The starting design is a 69-residue minibinder of four helices, set against the large ribosomal subunit protein uL24.

Target sequence: MARTKVHVRKGDTVLVITGKNAGKKGKVISVIPAKSRVVVEGVNVVKRHTKPTRKMPQGGIVEKEAPIHSSNVMLFCGKCNSPTRVGKKFLEDGEKVRVCKRCGETI

Starting binder sequence: SSYYERLLRRMLRVLRRFVRRAKRRGMTKRQVLAEMRYLVRTDREMRRFARVFGVYDVLAVVEHFYEYQ

Predicted complex (target, then binder):
């Protein structure tokens, strides 16, 4: 059963591992949990022609990152300089935090 | 930089295909990871990926592809 939880969060650095953007790194700028998608800075940039407006009567071309499926990215740990999996760790007070499974650092 | 990036993209393509093929054969995640641990010691190309990127990184990518494909 697929769940809506996404393994990365806004602010994480990720490596794209599938698709035409494979190999690119970027910061997650938003997460769309209901669709299991993420928007990554500099990744999957598309061009859209905007409708004419009073400020821009001819319209224009806007470039913006389109969402990609969350399965296309892995967390990238800057301390390890590598893609990694997200682990969980319990602090002494019982709080659960995300950690890099390679180096153990809190994410 | 461009060499590293090209090799990374190649690794990602190769590992994705490896996992897809393994899943079509009905292999479990444990079996797929075990096979890759063997290949990083015995196969010329997998050894290169392991030397450049690290065995841990290769296995992490394989595990991710298994879970999400």
């Amino acid at each position: 059963m697929a769940r809506t939880k996404v393994h990365v969060r806004k602010g994480d650095t990720v490596l794209v591992i599938t698709g035409k953007n494979a190999g690119k790194k970027g910061k997650v700028i938003s997460v769309i949990p209901a669709k299991s998608r993420v928007v990554v800075e500099g990744v999957n940039v598309v061009k859209r022609h905007t409708k004419p407006t009073r400020k821009m009567p001819q319209g224009g071309i806007v470039e913006k990152e389109a969402p990609i499926h969350s399965s296309n990215v892995m967390l990238f740990c800057g301390k390890c300089n590598s893609p990694t999996r997200v682990g969980k760790k319990f602090l002494e007070d019982g709080e659960k935090v995300r950690v890099c499974k390679r180096c153990g650092e809190t994410i | 930089s461009s060499y590293y990036e090209r090799l990374l993209r190649r690794m990602l393509r190769v590992l994705r295909r490896f996992v897809r093929r393994a899943k079509r054969r009905g292999m479990t995640k444990r079996q797929v990871l075990a096979e890759m641990r063997y290949l990083v010691r015995t196969d010329r190309e997998m050894r290169r990926f392991a030397r450049v990127f690290g065995v841990y990184d290769v296995l992490a990518v394989v595990e991710h592809f298994y879970e999400y494909q």

Helix 4 forms most of the interface. Its His64 and Phe65 meet at the target's Ile17, with His64 also touching target Met74 and hydrogen bonding to the backbone of target Ser71, the residue on which binder Tyr68 rests. Binder Glu63 and Glu67 form salt bridges with target Arg85, while binder Tyr56 and Asp57 engage target Arg102. From helix 1, Arg9, Leu12 and Arg16 cover the target's Ile17, Thr18 and Ala22.

All structures and effects on binding here come from computer prediction, not measurement. Each variant makes replacements in the working design, the best binder so far, and is compared with it.

## Variant 1: Tyr68

What does tyrosine 68 to arginine do to affinity for the target? It sharply reduces predicted affinity. The tyrosine lies against target Ser71, whereas the variant cannot be placed reliably on the target. A flexible, positive side chain may be a poor substitute for a flat ring, particularly against such a basic protein. Tyr68 stays.

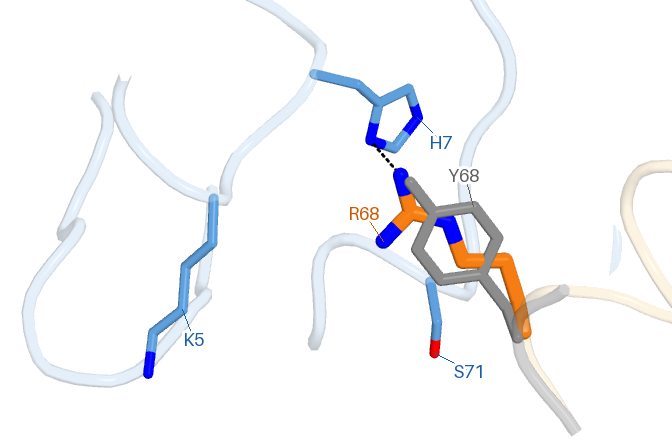
Tyrosine 68 to arginine, with the old side chain in gray, the new one in orange, and target Lys5, His7 and Ser71 in blue. Throughout, dashed lines are the polar contacts of just the one model drawn; the text follows the consensus of the predictions, so the two can differ.

## Variant 2: Ala60 and His64

What's the verdict on alanine 60 to glycine with histidine 64 to glutamate? Unfavourable, with much weaker predicted binding, so both are dropped. Ala60 grazes target Met74 and Arg85, and His64 spans target Ile17, Met74 and Ser71. No dependable arrangement emerges for the variant. Glycine may loosen the helix, or glutamate may bring charge onto a nonpolar patch.

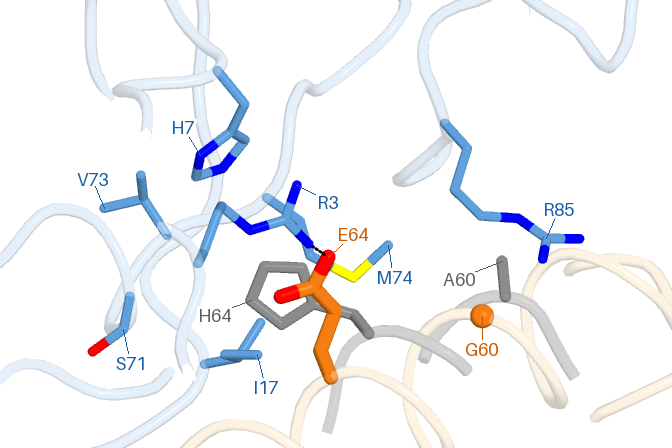
Alanine 60 to glycine and histidine 64 to glutamate, near target Ile17, Ser71, Met74 and Arg85.

## Variant 3: Arg9 and Val61

Would arginine 9 to histidine with valine 61 to isoleucine count as affinity maturation? No, computed affinity stays about flat. His9 hydrogen bonds to the backbone of target Ala22, which the arginine leans on. Ile61 settles against target Pro83, where valine only brushes that residue and Met74. These seem to be even trades, and neither is kept.

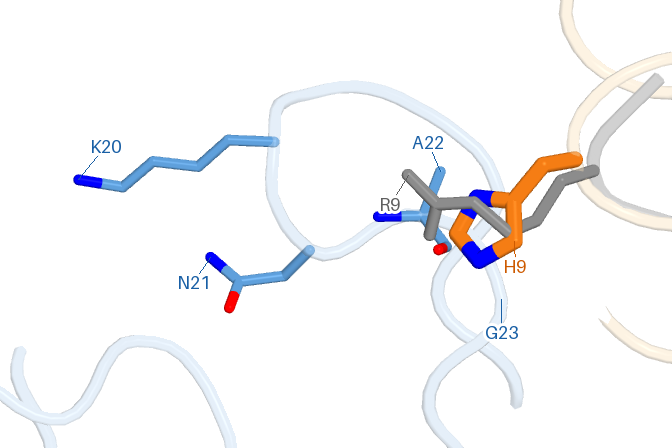
Arginine 9 to histidine, beside target Lys20, Asn21, Ala22 and Gly23.

## Variant 4: Phe53

Is phenylalanine 53 to arginine a gain, a loss or neutral for binding? A large predicted gain, and it enters the working design. Phe53, in helix 3, has no lasting contact with the target, but Arg53 hydrogen bonds through its own backbone to target Asn81.

Elsewhere, binder Leu8 reaches target Gly23, the backbone of binder Val55 bonds to target Arg102, and binder Tyr56 moves from that arginine to target Phe76. Binder Arg16 stops resting on target Thr18. The benefit probably reflects this reseating, since the new side chain shows no direct grip of its own.

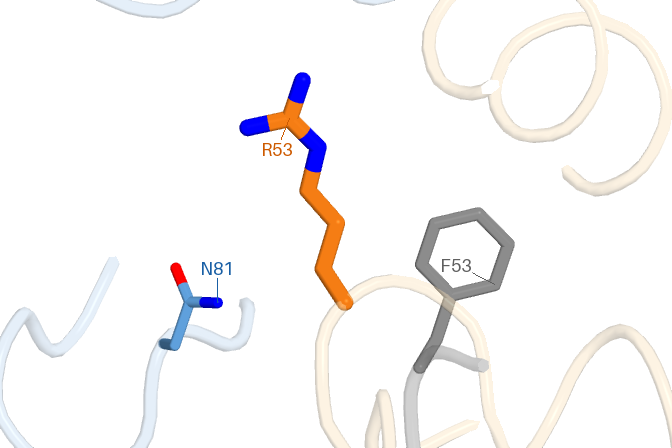
Phenylalanine 53 to arginine near target Asn81, with the old binder laid onto the new pose.

## Variant 5: Tyr68

How does tyrosine 68 to leucine alter the interaction? The modelled interaction is greatly diminished, so tyrosine remains. Both side chains touch target Ser71, leaving the drop unexplained by contacts. Since arginine also fares badly here, the ring or its hydroxyl may matter.

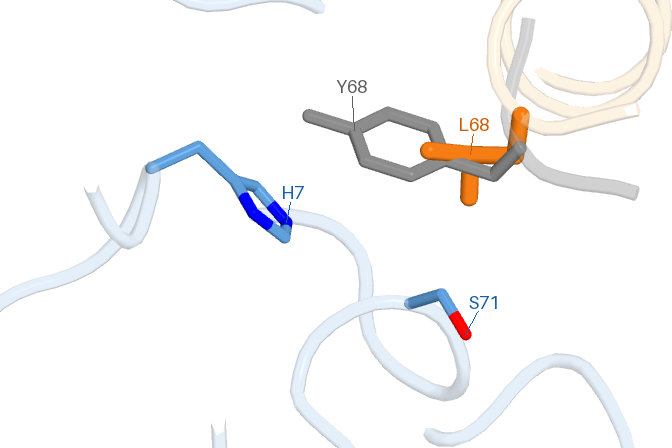
Tyrosine 68 to leucine, beside target His7 and Ser71.

## Variant 6: Tyr56 and His64

What do tyrosine 56 to methionine and histidine 64 to isoleucine do to affinity? They lower it steeply in the prediction and are discarded. Tyr56 sits among target Leu15, Phe76, Ser82 and Pro83, and His64 pairs nonpolar contact with a hydrogen bond to target Ser71. The variant's placement is uncertain. Both rings are gone and an isoleucine side chain cannot make that bond, so either replacement could be responsible.

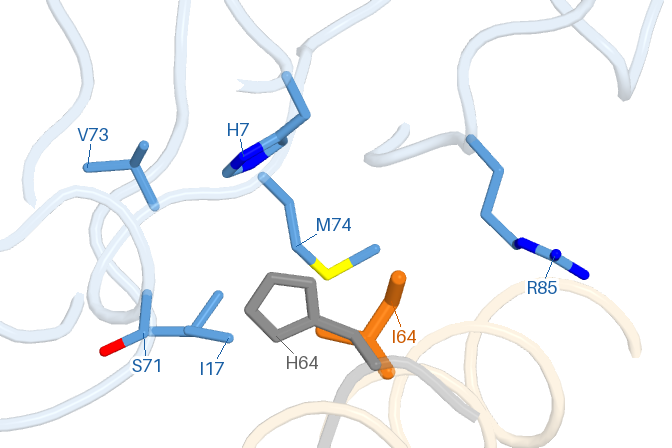
Histidine 64 to isoleucine, among target His7, Ile17, Ser71 and Met74.

## Variant 7: Val55 and Phe65

What's the verdict on valine 55 to tryptophan with phenylalanine 65 to methionine? Neutral: predicted binding hardly changes, and the working design stands. Trp55 keeps the backbone hydrogen bond to target Arg102, and Met65 takes over the contact with target Ile17, suggesting that another sizeable nonpolar residue can serve there. New contacts from binder His64 to target His7, and from binder Gln69 to target Thr18 and Ser71, bring no net advantage.

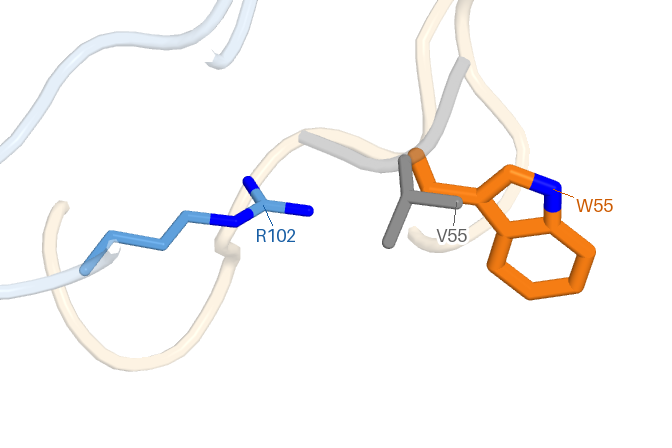
Valine 55 to tryptophan, beside target Arg102.

## Variant 8: Phe65

Would phenylalanine 65 to alanine mature affinity? No, it erodes computed affinity, and Phe65 is retained. Alanine loses steady contact with target Ile17, presumably lacking the reach of phenylalanine or methionine. Farther away, binder Val55 loses its bond to target Arg102, and binder Tyr56 slips toward that arginine from target Phe76 and Ser82.

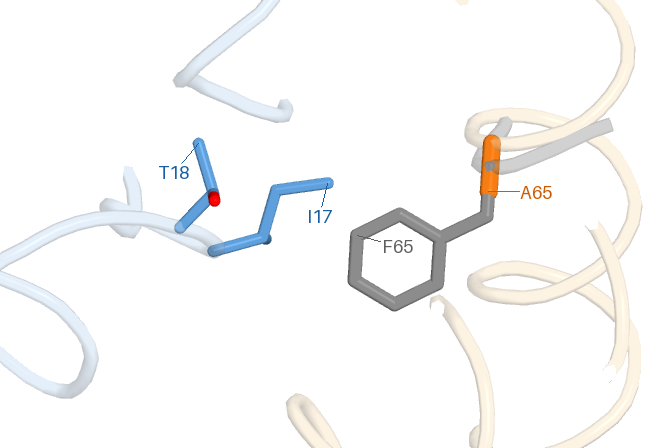
Phenylalanine 65 to alanine, beside target Ile17 and Thr18.

## Variant 9: Met46 and Val55

Is methionine 46 to alanine with valine 55 to alanine a gain, a loss or neutral? About neutral for modelled binding, so neither is adopted. Position 46 has no stable target contact before or after, and Ala55 preserves the backbone bond to target Arg102. Binder Tyr56 leaves target Phe76 at no evident cost.

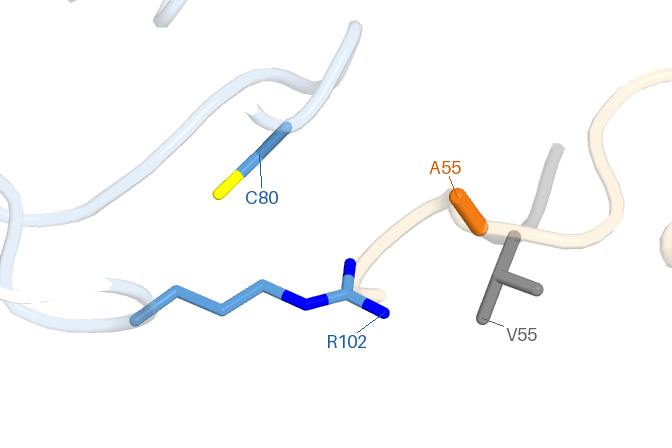
Valine 55 to alanine, near target Cys80 and Arg102.

## Variant 10: Tyr68

How does tyrosine 68 to arginine alter the interaction now that binder Arg53 is present? The predicted interaction is again much diminished, and tyrosine stays. Arg68 keeps the contact with target Ser71 and adds target His7, but binder Val55 and Tyr56 part from target Arg102 and Phe76, respectively. Merely touching the serine appears insufficient at this position.

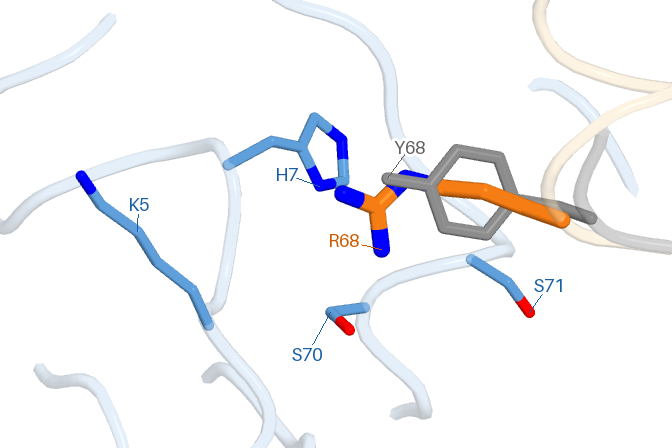
Tyrosine 68 to arginine, near target Lys5, His7, Ser70 and Ser71.

## Variant 11: Val40 and Val55

What do valine 40 to alanine and valine 55 to proline do to affinity? They reduce expected affinity and are set aside. Neither residue at position 40 holds a target contact. Pro55 loses the backbone bond to target Arg102, and neighbouring Tyr56 leaves target Phe76, Ser82 and Pro83. Because tryptophan and alanine are tolerated at 55, proline's constrained backbone is the likelier cause, though it is not tested alone.

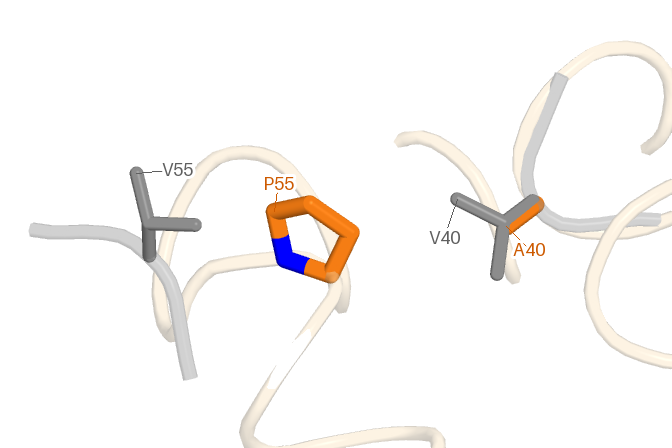
Valine 40 to alanine and valine 55 to proline, with the old binder laid onto the new pose and no target residue near enough to draw.

## Variant 12: Tyr56 and Ala60

What's the verdict on tyrosine 56 to glutamate with alanine 60 to aspartate? Strongly unfavourable for predicted binding, so the working design is unchanged. Tyr56 covers the patch around target Phe76 and Ala60 lies against target Arg85, but the variant finds no trustworthy fit. Acids might seem suited to a basic target, yet here they probably cost more in close packing than they return in attraction.

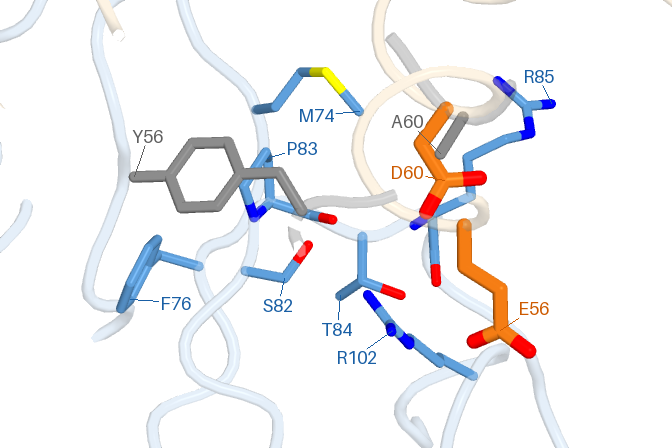
Tyrosine 56 to glutamate and alanine 60 to aspartate, laid onto the earlier design's pose near target Phe76, Pro83, Arg85 and Arg102.

## Variant 13: Tyr56

Would tyrosine 56 to glutamate alone mature affinity? No, it erodes predicted affinity and is not kept. Glu56 gives up the ring's contacts with target Leu15, Phe76, Ser82 and Pro83, and only skims target Arg102. The decline is milder than in variant 12, suggesting that aspartate at 60 adds harm of its own.

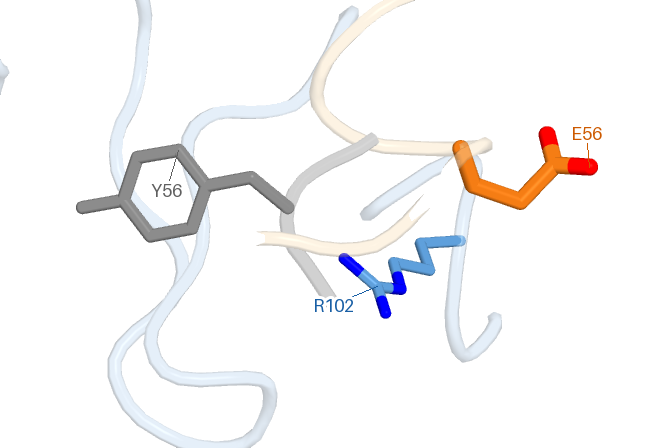
Tyrosine 56 to glutamate near target Arg102, with the old binder laid onto the new pose.

## Variant 14: Asp57 and Gln69

Is aspartate 57 to alanine with glutamine 69 to histidine a gain, a loss or neutral? A gain in computed binding, and both join the working design. Asp57 touches target Arg102 and bonds through its backbone to target Ser82, while Ala57 only grazes target Ser82 and Pro83. At the binder's tip, where Gln69 has no consistent partner, His69 rests on target Ser71 and hydrogen bonds to its backbone.

Binder Tyr56 also shifts from target Phe76 and Ser82 to Thr84 and Arg102. The histidine may anchor the chain end and the alanine may allow that shift, but their contributions cannot be separated.

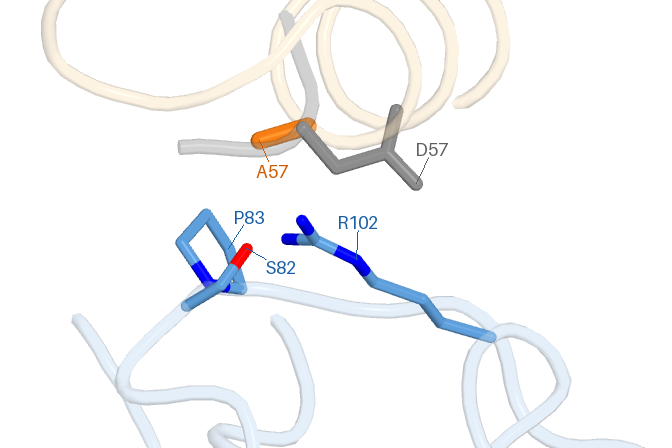
Aspartate 57 to alanine, beside target Ser82, Pro83 and Arg102.

## Variant 15: Tyr4 and Val52

How do tyrosine 4 to arginine and valine 52 to glutamate alter the interaction? The modelled interaction is enhanced, and both are carried forward. Neither old residue steadily contacts the target, nor does Glu52, and Arg4 just reaches target Asn81. Binder Arg53, however, gains a hydrogen bond to the backbone of that asparagine and another from its own backbone to target Ser82. The pair may act indirectly, by positioning Arg53.

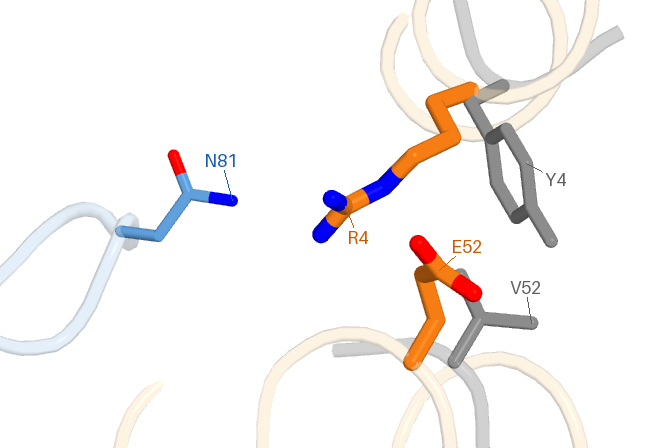
Tyrosine 4 to arginine and valine 52 to glutamate, with target Asn81.

## Variant 16: Leu8

What does leucine 8 to isoleucine do to affinity? It lowers predicted affinity, so leucine stays. Leu8 lies against target Leu15, whereas Ile8 only brushes target Gly23, and binder Arg53 loses its bond to target Ser82. Isoleucine branches closer to the backbone, which may keep it from filling the same space.

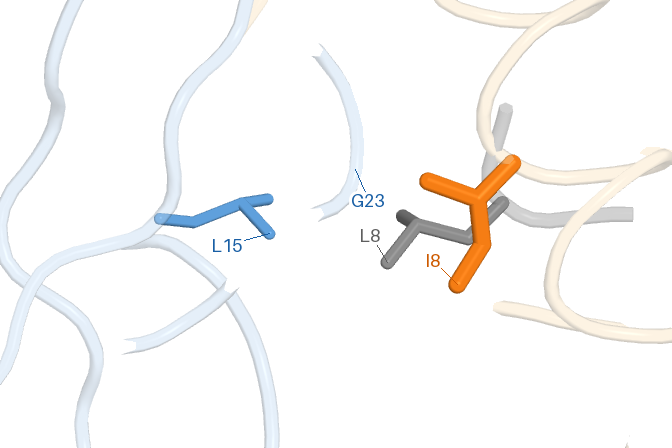
Leucine 8 to isoleucine, near target Leu15 and Gly23.

## Variant 17: Val61

What's the verdict on valine 61 to phenylalanine? Unfavourable, with weaker computed binding, and valine remains. The ring keeps valine's contacts with target Met74 and Pro83 and adds target Leu15 and Ile17. Yet binder Leu8 loses target Leu15, and binder Arg16 and Arg53 lose hydrogen bonds to target Thr18 and Asn81, respectively. The bulkier residue seems to win contacts at its neighbours' expense.

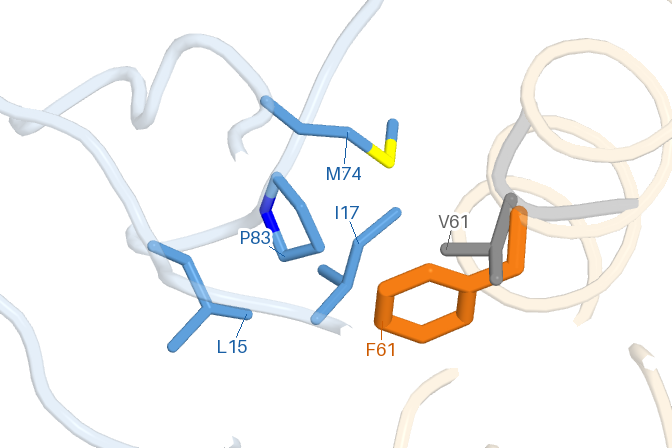
Valine 61 to phenylalanine, among target Leu15, Ile17, Met74 and Pro83.

## Variant 18: Ala60

Would alanine 60 to leucine be an affinity-maturing change? No, expected affinity falls, and alanine is retained. Leucine keeps the contact with target Arg85 and adds target Thr84, while binder Tyr56 loses target Lys101. The gap may be too narrow to take a larger side chain comfortably.

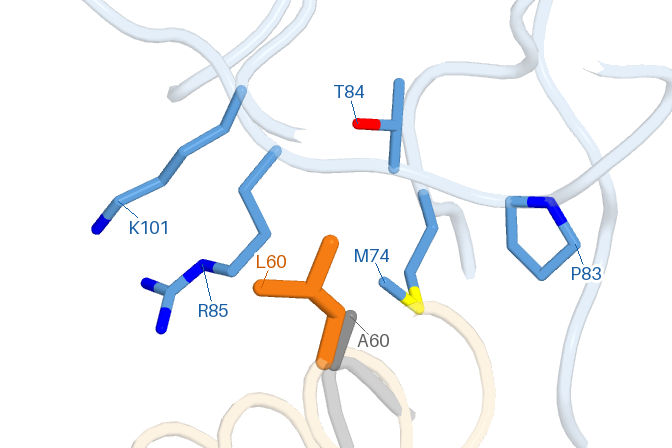
Alanine 60 to leucine, near target Met74, Thr84, Arg85 and Lys101.

## Variant 19: Tyr56 and Ala57

Is tyrosine 56 to leucine with alanine 57 to glutamine a gain, a loss or neutral? A large predicted loss, and neither is kept. Tyr56 lies across target Thr84, Lys101 and Arg102, while leucine scarcely reaches the arginine. Position 57 trades target Pro83 for Ser82, and binder Arg53 loses its bond to that serine. Losing the ring and crowding position 57 could both contribute.

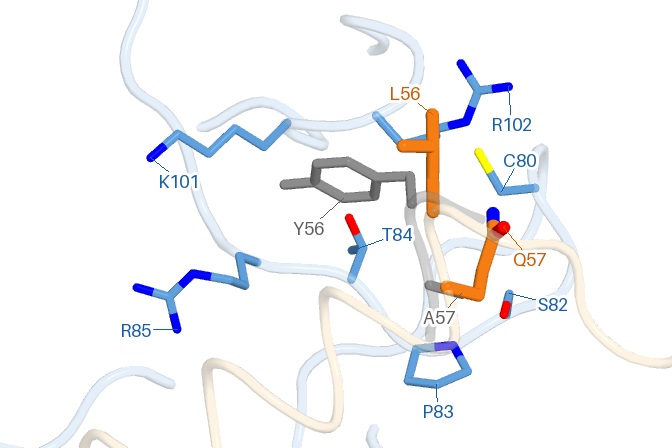
Tyrosine 56 to leucine and alanine 57 to glutamine, near target Ser82, Pro83, Thr84, Lys101 and Arg102.

## What uL24 asks of a binder

The best design overall is variant 15, predicted to bind far better than the start. It carries the new residues Arg4, Glu52, Arg53, Ala57 and His69.

Final binder sequence: SSYRERLLRRMLRVLRRFVRRAKRRGMTKRQVLAEMRYLVRTDREMRRFARERGVYAVLAVVEHFYEYH

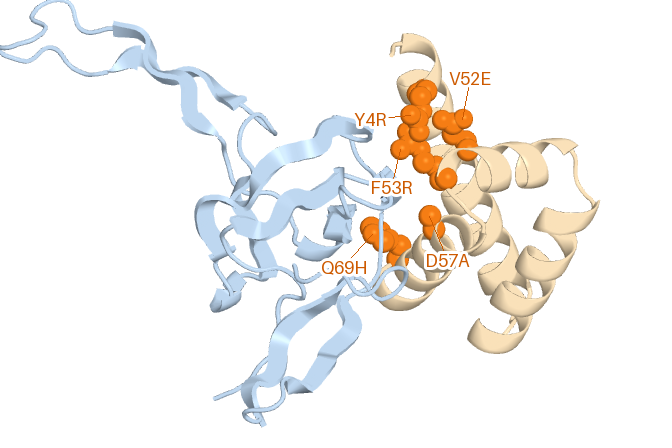
The whole final complex, with the target in pale blue, the binder in pale orange and side chains that differ from the start as orange spheres.

The predictions favor a closely fitted, largely nonpolar face over the target's Leu15, Ile17, Met74 and Pro83. On the binder, that means leucines at 8 and 12, valine or isoleucine at 61, phenylalanine or methionine at 65, and His64, which also bonds to the backbone of target Ser71. Tyrosines at 56 and 68 flank this face and outperform every alternative tried.

Around it, the favored design has alanines at 57 and 60, Arg53 hydrogen bonding near target Asn81 and Ser82, and His69 at target Ser71. Binder Glu63 and Glu67 pair with target Arg85, although no variant tests them, and the replacements at 4 and 52, like those at 57 and 69, are supported only as a pair.

The predictions disfavor removing either tyrosine ring, shrinking position 65 to alanine, changing the branching at 8, putting leucine at 60 or phenylalanine at 61, and probably placing proline at 55. They also caution against acids at 56, 60 or 64, where fit appears to matter more than matching the target's positive charge.